An asparagine sits where a short loop of the target runs into a strand, and it makes a good landmark for this binding site. The target is a gp53-like domain-containing protein from the Enterobacter cloacae complex, possibly just one domain of it, and the binder is a nanobody. All structures and binding changes described here are a model's predictions, not laboratory observations.

Target sequence: MAGYIFPFLAAKKMLLQWGLLTGASNYSFKFPIAFPVGGLCLVAMAHTTDSADVSMVTMTNGFIRDKTSAFALCARTVNGVQQPFERSVYWVAVGY

Starting nanobody: QVQLVESGGGLVQPGGSLRLSCAASGFTEDFGYMGWFRQDPGKEREFVAALNLYGGSAAYADSVKGRFTISRDNAKNTLYLQMNNPKPEDTAVYYCARAFFATNVRSSDEYDYWGQGTQVTVSS

The two are predicted to dock like this:
């Protein structure tokens, strides 16, 4: 398919960044590289070695704070009670 | 300018209690971490506890879980370490520390601001 042209900006560059957070359940952290314009999406996953215990639900949440930083957390629900859960958290962020 | 000043150290008997304070000044941001580290002579600083100022969650070294409690007052200018049931191995200089960002919260290298330390001695 020669000659296909997108009708909008081709000058924007997307950055994919990733890392590992350790030592807590809640994390304020800096990206390795500041996004020039801003982050679009942050995905986080707890690094757990627990077996598949259906009575415990592990969750992560987070948000991009600004071009340079983000927040992530890990929590669990044990027998219906939600609580902080200290785990390492892997994260990936994309932006431009 | 950020300043951290520890107080409340001293001699305590095993099984007693002691509360360390860290007066913080010069902060304009209410996020990041405040924590406590301790150091024996000739050794590296050891993580004791840290508090994420956003959301207030705490992390503790295994050696102090269930005995020590980190907290911050409502004015958000003083960090505490409540030391219940101290043991002789808790004897050390205790340092208050501050970081805005960390990827390894338990690493002393992540903390940018430090107090001068306060001695805690647990009689044997």
């Amino acid at each position: 398919m020669a000659g296909y042209i997108f009708p909008f900006l081709a000058a924007k560059k997307m950055l994919l960044q990733w890392g590992l957070l350790t030592g807590a359940s809640n994390y304020s952290f800096k990206f390795p590289i500041a996004f020039p314009v801003g982050g679009l999406c942050l995905v986080a996953m707890a690094h757990t070695t627990d077996s598949a215990d259906v009575s415990m639900v592990t969750m992560t949440n987070g948000f991009i704070r600004d071009k340079t930083s983000a927040f992530a957390l890990c929590a669990r629900t044990v027998n219906g009670v939600q609580q902080p859960f200290e785990r390492s958290v892997y994260w990936v962020a994309v932006g431009y | 300018q950020v300043q951290l000043v520890e107080s409340g150290g001293g001699l305590v008997q095993p099984g007693g209690s002691l509360r360390l304070s860290c007066a913080a000044s010069g902060f304009t941001e209410d996020f990041g971490y405040m924590g406590w580290f301790r150091q024996d002579p000739g050794k590296e600083r050891e993580f004791v506890a840290a508090l994420n100022l956003y959301g207030g969650s705490a992390a503790y070294a295994d050696s102090v879980k269930g005995r020590f409690t980190i907290s911050r007052d409502n004015a958000k200018n003083t960090l505490y370490l409540q030391m219940n049931n101290p043991k002789p191995e808790d004897t050390a200089v205790y340092y208050c520390a501050r970081a805005f960002f960390a990827t390894n919260v338990r690493s002393s290298d992540e903390y940018d601001y430090w107090g001068q330390g306060t001695q805690v001695t647990v009689s044997s």

Numbering runs sequentially along each chain rather than following an antibody scheme. The landmark is target N26, with the T22–S25 loop before it and the strand continuing through K30. At the start, the binder's CDR2 hydrogen-bonds to N26 through N52 and S57, CDR1 lays Y33 against target Y27 and S28, and CDR3 follows both strand and loop. Every mutation is in the binder, and each variant is compared with the reference, the best design so far, which is initially the starting nanobody.

With Y33F/N52D/F100Y, predicted affinity decreases sharply. The model cannot place this variant with confidence, so only the old contacts can guide us. Y33F removes a hydroxyl from a residue that hydrogen-bonds to the target's S28 backbone, N52D puts a charge where a neutral amide meets N26, and F100Y enlarges a CDR3 residue that only grazes S28. Disturbed hydrogen bonding is a plausible cause, but the mutations cannot be judged separately.

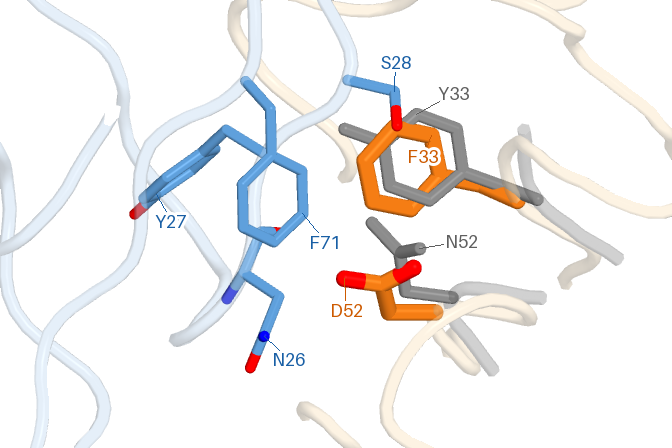
Y33F and N52D beside target N26, Y27, S28 and F71, with old side chains in gray, new ones in orange and target residues in blue. These views use one predicted model apiece and draw its polar contacts as dashes; the text follows the consensus of the predictions, so the two can differ.

E29D/N104S underperforms badly in silico, again without a reliable pose. E29, in CDR1, has no lasting contact with the target, whereas N104, in CDR3, hydrogen-bonds to target T22. Serine is shorter than asparagine and may not reach that partner, though N104S is not tested alone.

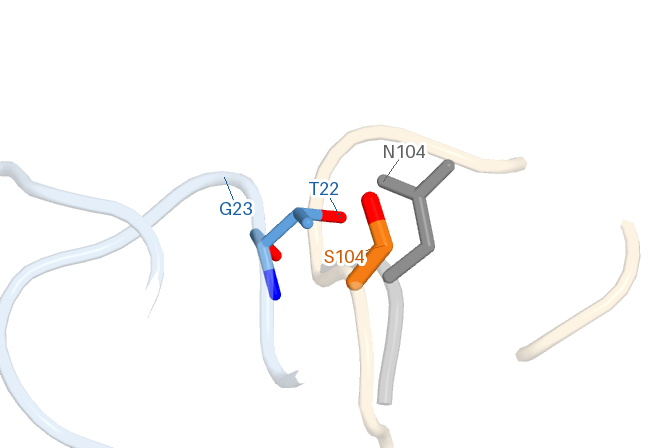
N104S near target T22 and G23, with the variant laid onto the earlier design's pose.

F31L/F100G is less likely to bind, by the model, and its position on the target is uncertain. Both phenylalanines are marginal here: F31 in CDR1 brushes target R65, and F100 brushes S28. Such light contacts explain little, although losing the rings could loosen the binder's own loops.

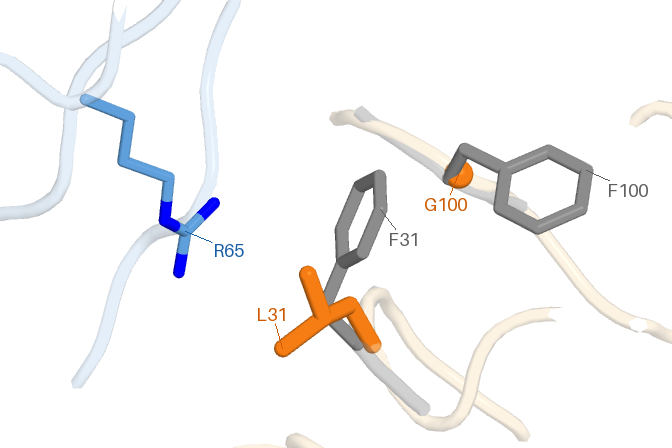
F31L and F100G, shown with target R65.

The single mutation Y54W is predicted to destabilize the complex severely. In the reference, this CDR2 tyrosine rests against target F63 and F71, an aromatic patch that suits a ring. Tryptophan yields no trustworthy pose, which suggests that its larger ring system fits poorly or that the tyrosine hydroxyl is missed.

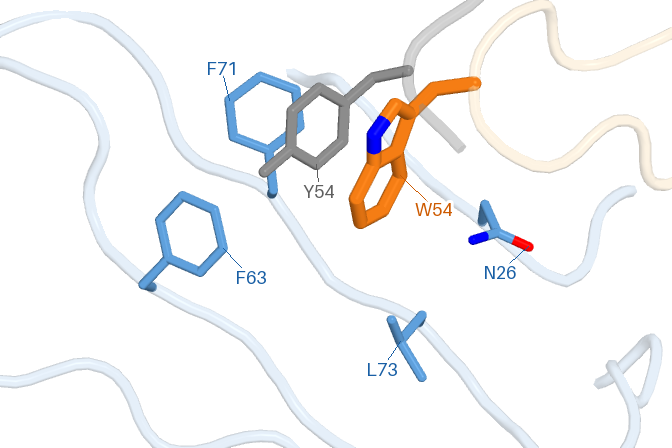
Y54W among target N26, F63, F71 and L73.

A58G outperforms the reference in silico. Neither alanine nor glycine at this CDR2 position keeps up a contact with the target, but the neighbors rearrange. Binder N52 gains a hydrogen bond to target S28, and the G55 backbone gains one to N26, while S57 gives up its bond to N26. Glycine permits backbone angles that alanine disfavors, so it probably lets the loop settle differently. A58G is carried forward in the new reference.

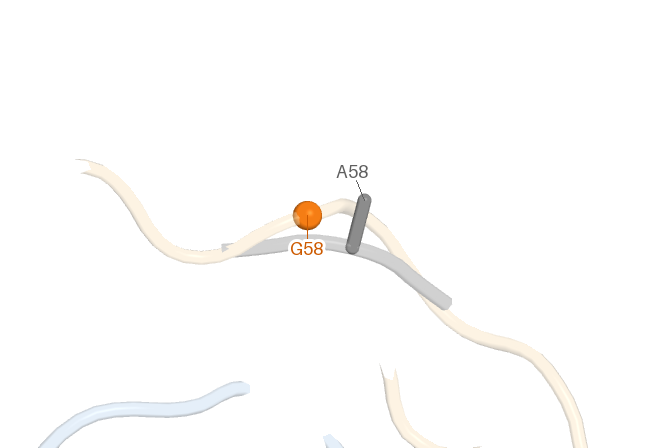
A58G, with no target residue near enough to be drawn.

G55V brings a large decrease in predicted affinity, and the model settles on no dependable pose. The backbone of G55 has just acquired its hydrogen bond to target N26. A branched valine restricts the backbone and needs room, which this version of CDR2, with serine at 57, may not provide.

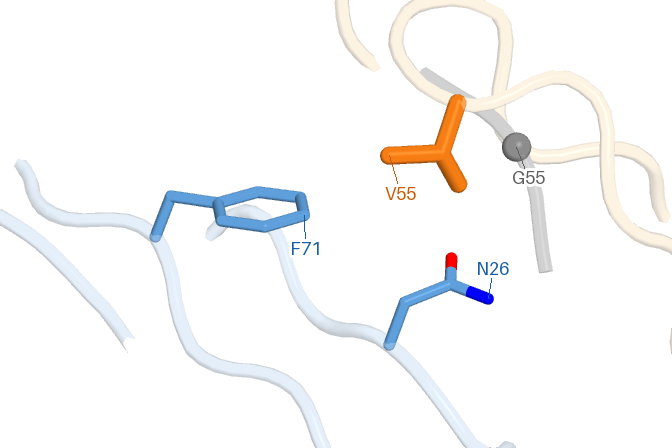
G55V next to target N26 and F71.

R106A, too, is far less likely to bind, by the model. This CDR3 arginine lies against target G23, hydrogen-bonds to its backbone and forms a salt bridge with E86. The variant cannot be placed reliably, but alanine has neither the reach nor the polar groups for those side-chain interactions, which is the likely cost.

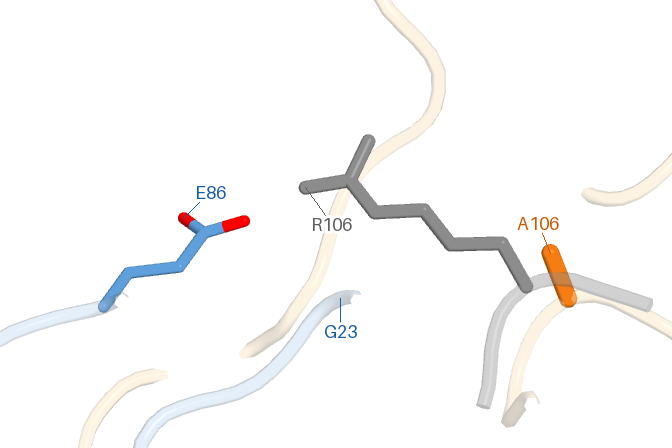
R106A facing target G23 and E86.

G55V/R106Q underperforms the reference in silico, with an unresolved pose. Valine again replaces the glycine that bonds to target N26, while glutamine removes the charge opposite E86 but retains a long polar side chain. Because G55V alone already does poorly on this reference, the result says little against glutamine.

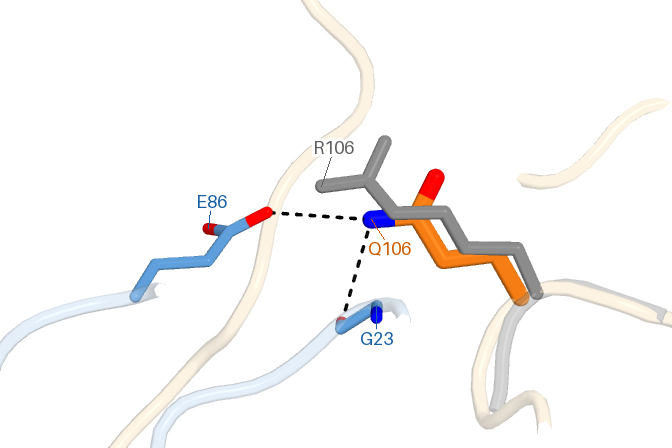
R106Q alongside target G23 and E86.

For N52G/A102M, the model predicts a strongly destabilized complex and offers no convincing pose. Glycine deletes the N52 side chain, which sits between target N26 and S28. A102, in CDR3, pairs backbone to backbone with S28, and such close approach may leave little space for methionine. Either mutation could be responsible.

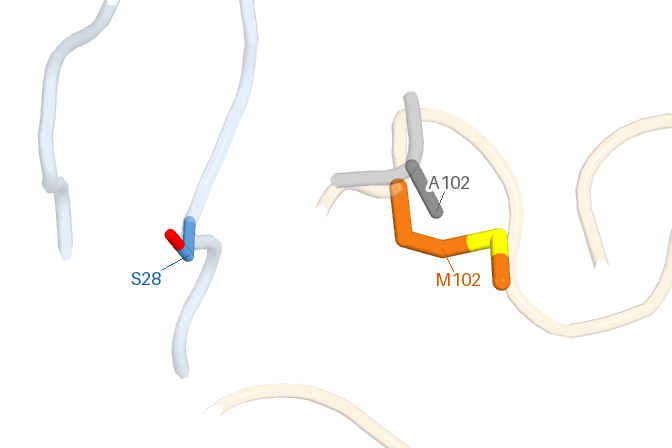
A102M beside target S28.

Predicted affinity also decreases steeply with N52Y/G56S/F101L, whose placement is unclear. Tyrosine puts a bulky ring where N52 hydrogen-bonds, and serine stiffens a CDR2 position that only skims target S25, N26 and P84. In CDR3, leucine replaces the flat ring that covers target S28, F29, K30 and S69. The loss cannot be assigned to any one of them.

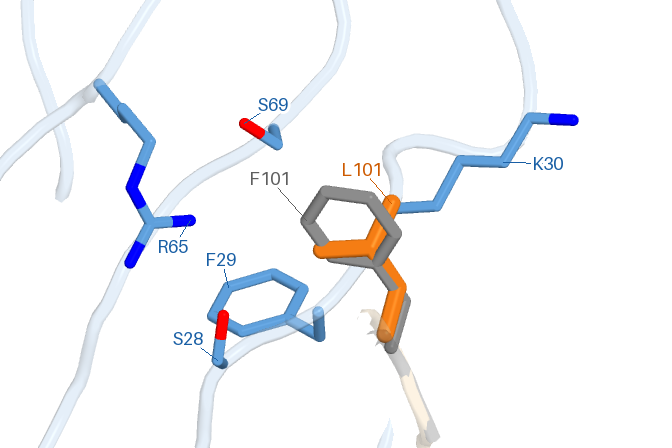
F101L with target S28, F29, K30, R65 and S69.

F101Y/R106Q is predicted to stabilize the complex. Y101 keeps a ring against target F29, K30 and S69, though no longer S28. Q106 preserves both the contact with G23 and the bond to its backbone, and it replaces the salt bridge to E86 with a hydrogen bond. Binder V105 now touches G23 as well. Taken with R106A, this suggests that position 106 needs reach and hydrogen bonding more than charge. The pair shares the credit and joins A58G in the reference.

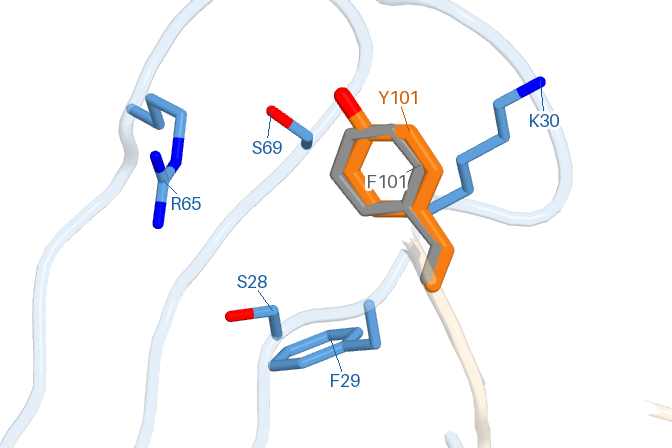
F101Y with target S28, F29, K30, R65 and S69.

E29D/G55V underperforms by a wide margin in silico. This time there is a pose to read: D29, like the glutamate before it, finds no steady partner, and V55 trades the backbone hydrogen bond to target N26 for nonpolar contact with N26 and F71. Binder S57 leaves P84 and bonds to N26, while Y33 adds a bond to the N26 backbone. The valine's new contacts apparently do not repay the rearrangement around it.

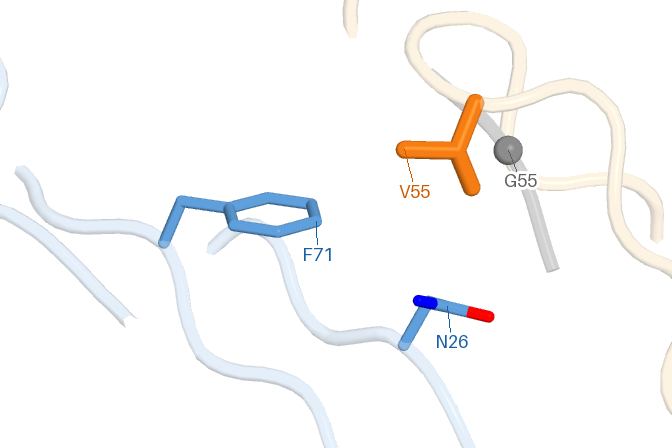
G55V shown with target N26 and F71.

F31L/Y33M/Y101H is much less likely to bind, by the model, and cannot be positioned with any certainty. F31 now leans on target R65, Y33 on Y27 and S28, and Y101 on F29, K30 and S69. Replacing the first two rings with aliphatic chains and the third with a smaller, more polar ring probably sacrifices too much flat contact surface.

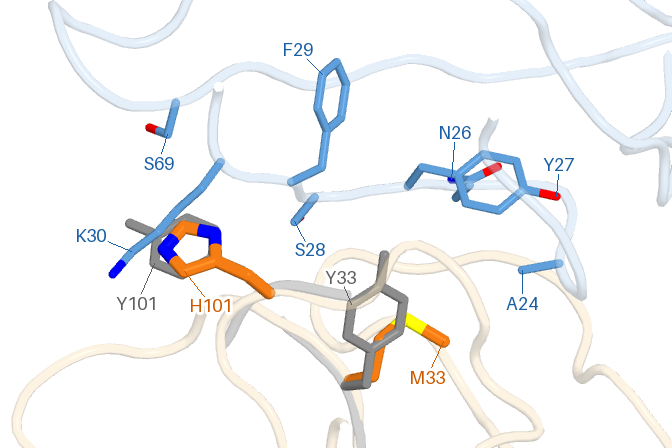
Y101H and Y33M along target N26 to K30 and near A24 and S69, with the variant laid onto the earlier design's pose.

S57V leaves predicted affinity essentially unchanged. Valine touches target P84 just as serine does, and the serine hydroxyl has no bond to the target to lose in this reference. The Y54 backbone picks up a hydrogen bond to N26 and Y101 reaches S28, without evident benefit. The reference stays as it is.

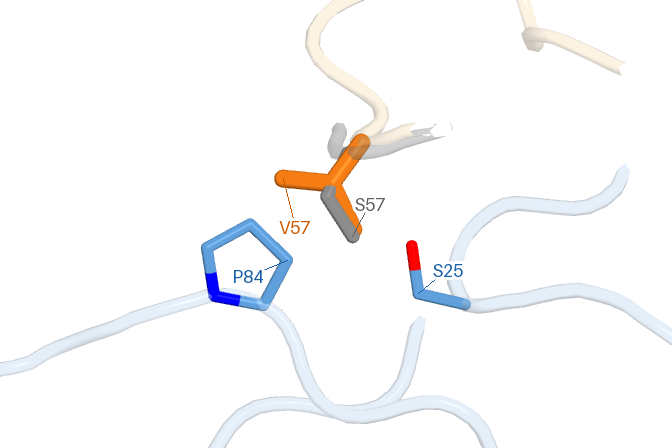
S57V near target S25 and P84.

N52T/G55H/A59N is predicted to destabilize the complex greatly. T52 and H55 both touch target N26, but neither keeps the hydrogen bond its predecessor makes there. N59, replacing a lightly engaged CDR2 alanine, contacts A24 and bonds to the S25 backbone. Binder S57 also gains a bond to S25, and the F100 backbone one to S28. New hydrogen bonds do not guarantee improvement, and these seem not to offset the changes around N26.

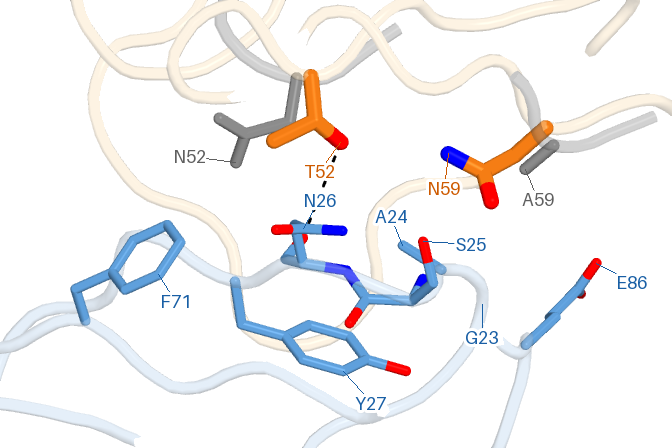
N52T and A59N beside target G23 to Y27, F71 and E86.

With E29D/G55V/S57V, predicted affinity increases. D29 forms a salt bridge with target R65, V55 lies against N26 and F71, and V57 spans N26 and P84. Binder F31 gains contact with S28 and A70 and a backbone hydrogen bond to S28, although N52 loses its bond to the N26 backbone.

The comparison with earlier variants is instructive. On this same reference, E29D/G55V does very poorly and S57V is neutral, so the gain depends on the combination. One reading is that, next to V55, a serine at 57 is drawn away from P84, whereas a valine holds that contact and completes a nonpolar surface around N26. All three mutations are carried forward.

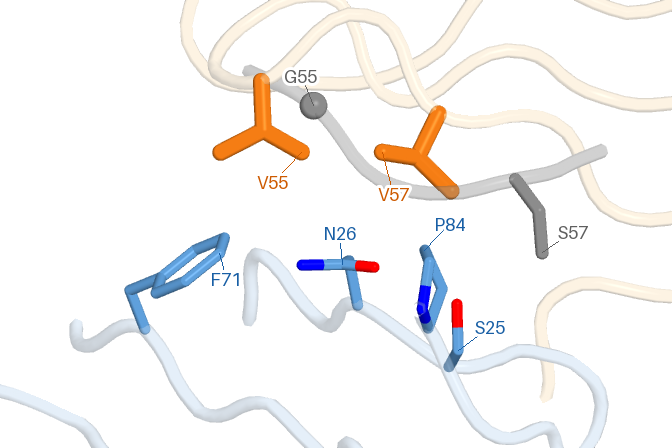
S57V and G55V with target S25, N26, F71 and P84.

N52E/V57I/Y101F underperforms this new reference in silico. E52 bonds to target N26 and reaches F71 but lacks the asparagine's bond to S28. I57 keeps the valine's partners, and F101 adds S28 to the tyrosine's. Meanwhile, D29 loses its salt bridge and F31 lets go of S28. That loosening of CDR1 may be the cost, though which mutation causes it is unclear.

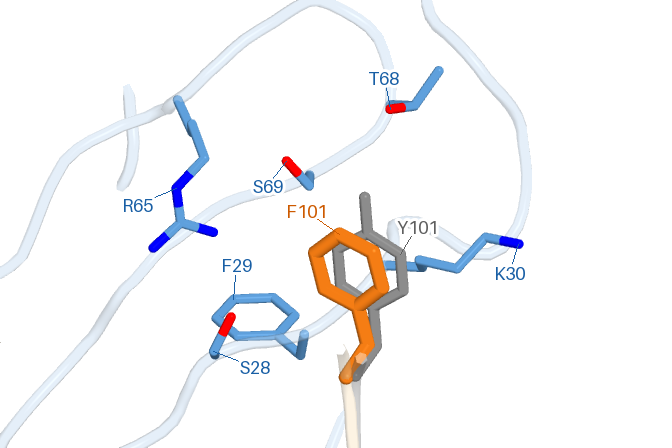
Y101F with target S28, F29, K30, R65, T68 and S69.

F31E/N52H/V55L produces a large decrease in predicted affinity. E31 forms a salt bridge with target R65, but D29 loses its own, and the phenylalanine's contacts with S28, A70 and F71 disappear. H52 retains the bond to S28 and adds contact with F71, while L55 keeps the valine's partners. Elsewhere, Y33 no longer rests on S28, nor Y54 on F63. Giving up a well-seated ring merely to relocate a salt bridge looks costly, though the larger CDR2 side chains may contribute.

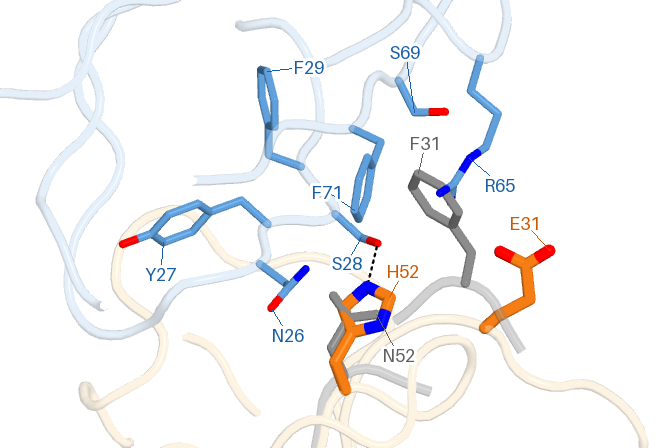
F31E and N52H with target N26 to F29, R65, S69 and F71.

Y33D/T103L is far less likely to bind, by the model, and has no credible pose. Y33 covers target Y27 and S28 and bonds to the backbone of N26 and S28, a role that a short, charged aspartate is poorly suited to fill. T103, in CDR3, touches L21 and pairs its backbone with T22. Leucine might disturb that pairing, but its effect is not isolated.

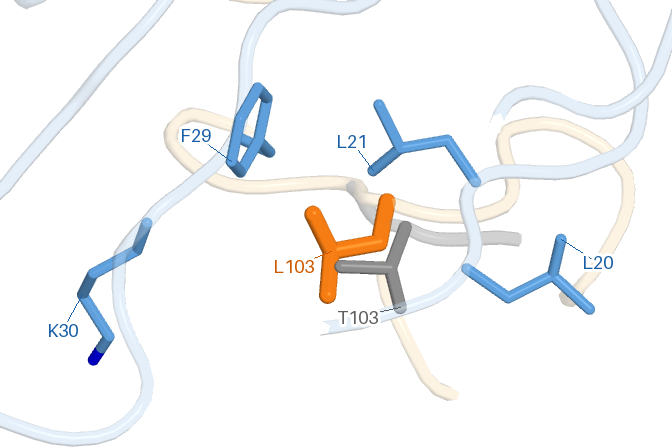
T103L near target L20, L21, F29 and K30, with the variant laid onto the earlier design's pose.

The best design overall is therefore E29D/G55V/S57V/A58G/F101Y/R106Q, which far outperforms the starting nanobody in silico and has a confidently modelled interface.

Final nanobody: QVQLVESGGGLVQPGGSLRLSCAASGFTDDFGYMGWFRQDPGKEREFVAALNLYVGVGAYADSVKGRFTISRDNAKNTLYLQMNNPKPEDTAVYYCARAFYATNVQSSDEYDYWGQGTQVTVSS

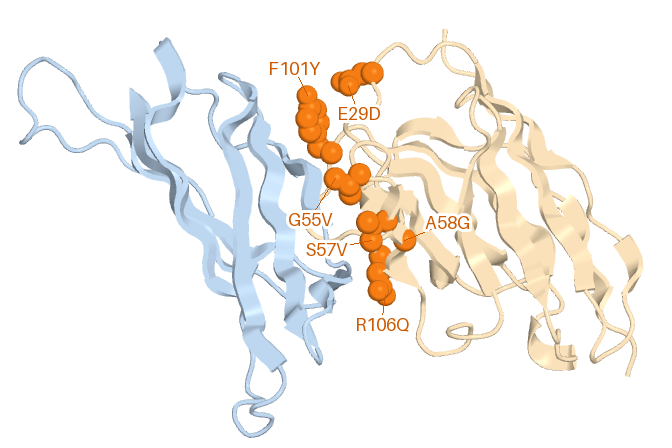
The whole final complex, with the target in pale blue, the binder in pale orange and side chains that differ from the start as orange spheres.

The predictions favor a binder that lines the target's N26–K30 strand with rings and hydrogen bonds. That means F31 and Y33 in CDR1, Y101 in CDR3 and a tyrosine at 54 against target F63 and F71. Around N26, they favor asparagine at 52, glycine at 58 and valines together at 55 and 57, accompanied by D29 opposite target R65. Along the strand and preceding loop, binder A102, T103 and V105 supply backbone pairing, and N104 bonds to T22. Position 106 suits a long hydrogen-bonding side chain facing G23. It need not be charged, and in the final design framework K65 makes the salt bridge to target E86.

The predictions most directly disfavor tryptophan at 54, alanine at 106 and valine at 55 while 57 remains serine. Every variant that replaces F31, Y33 or N52 also does worse in silico, but always with other mutations present, so those positions are best kept as a precaution.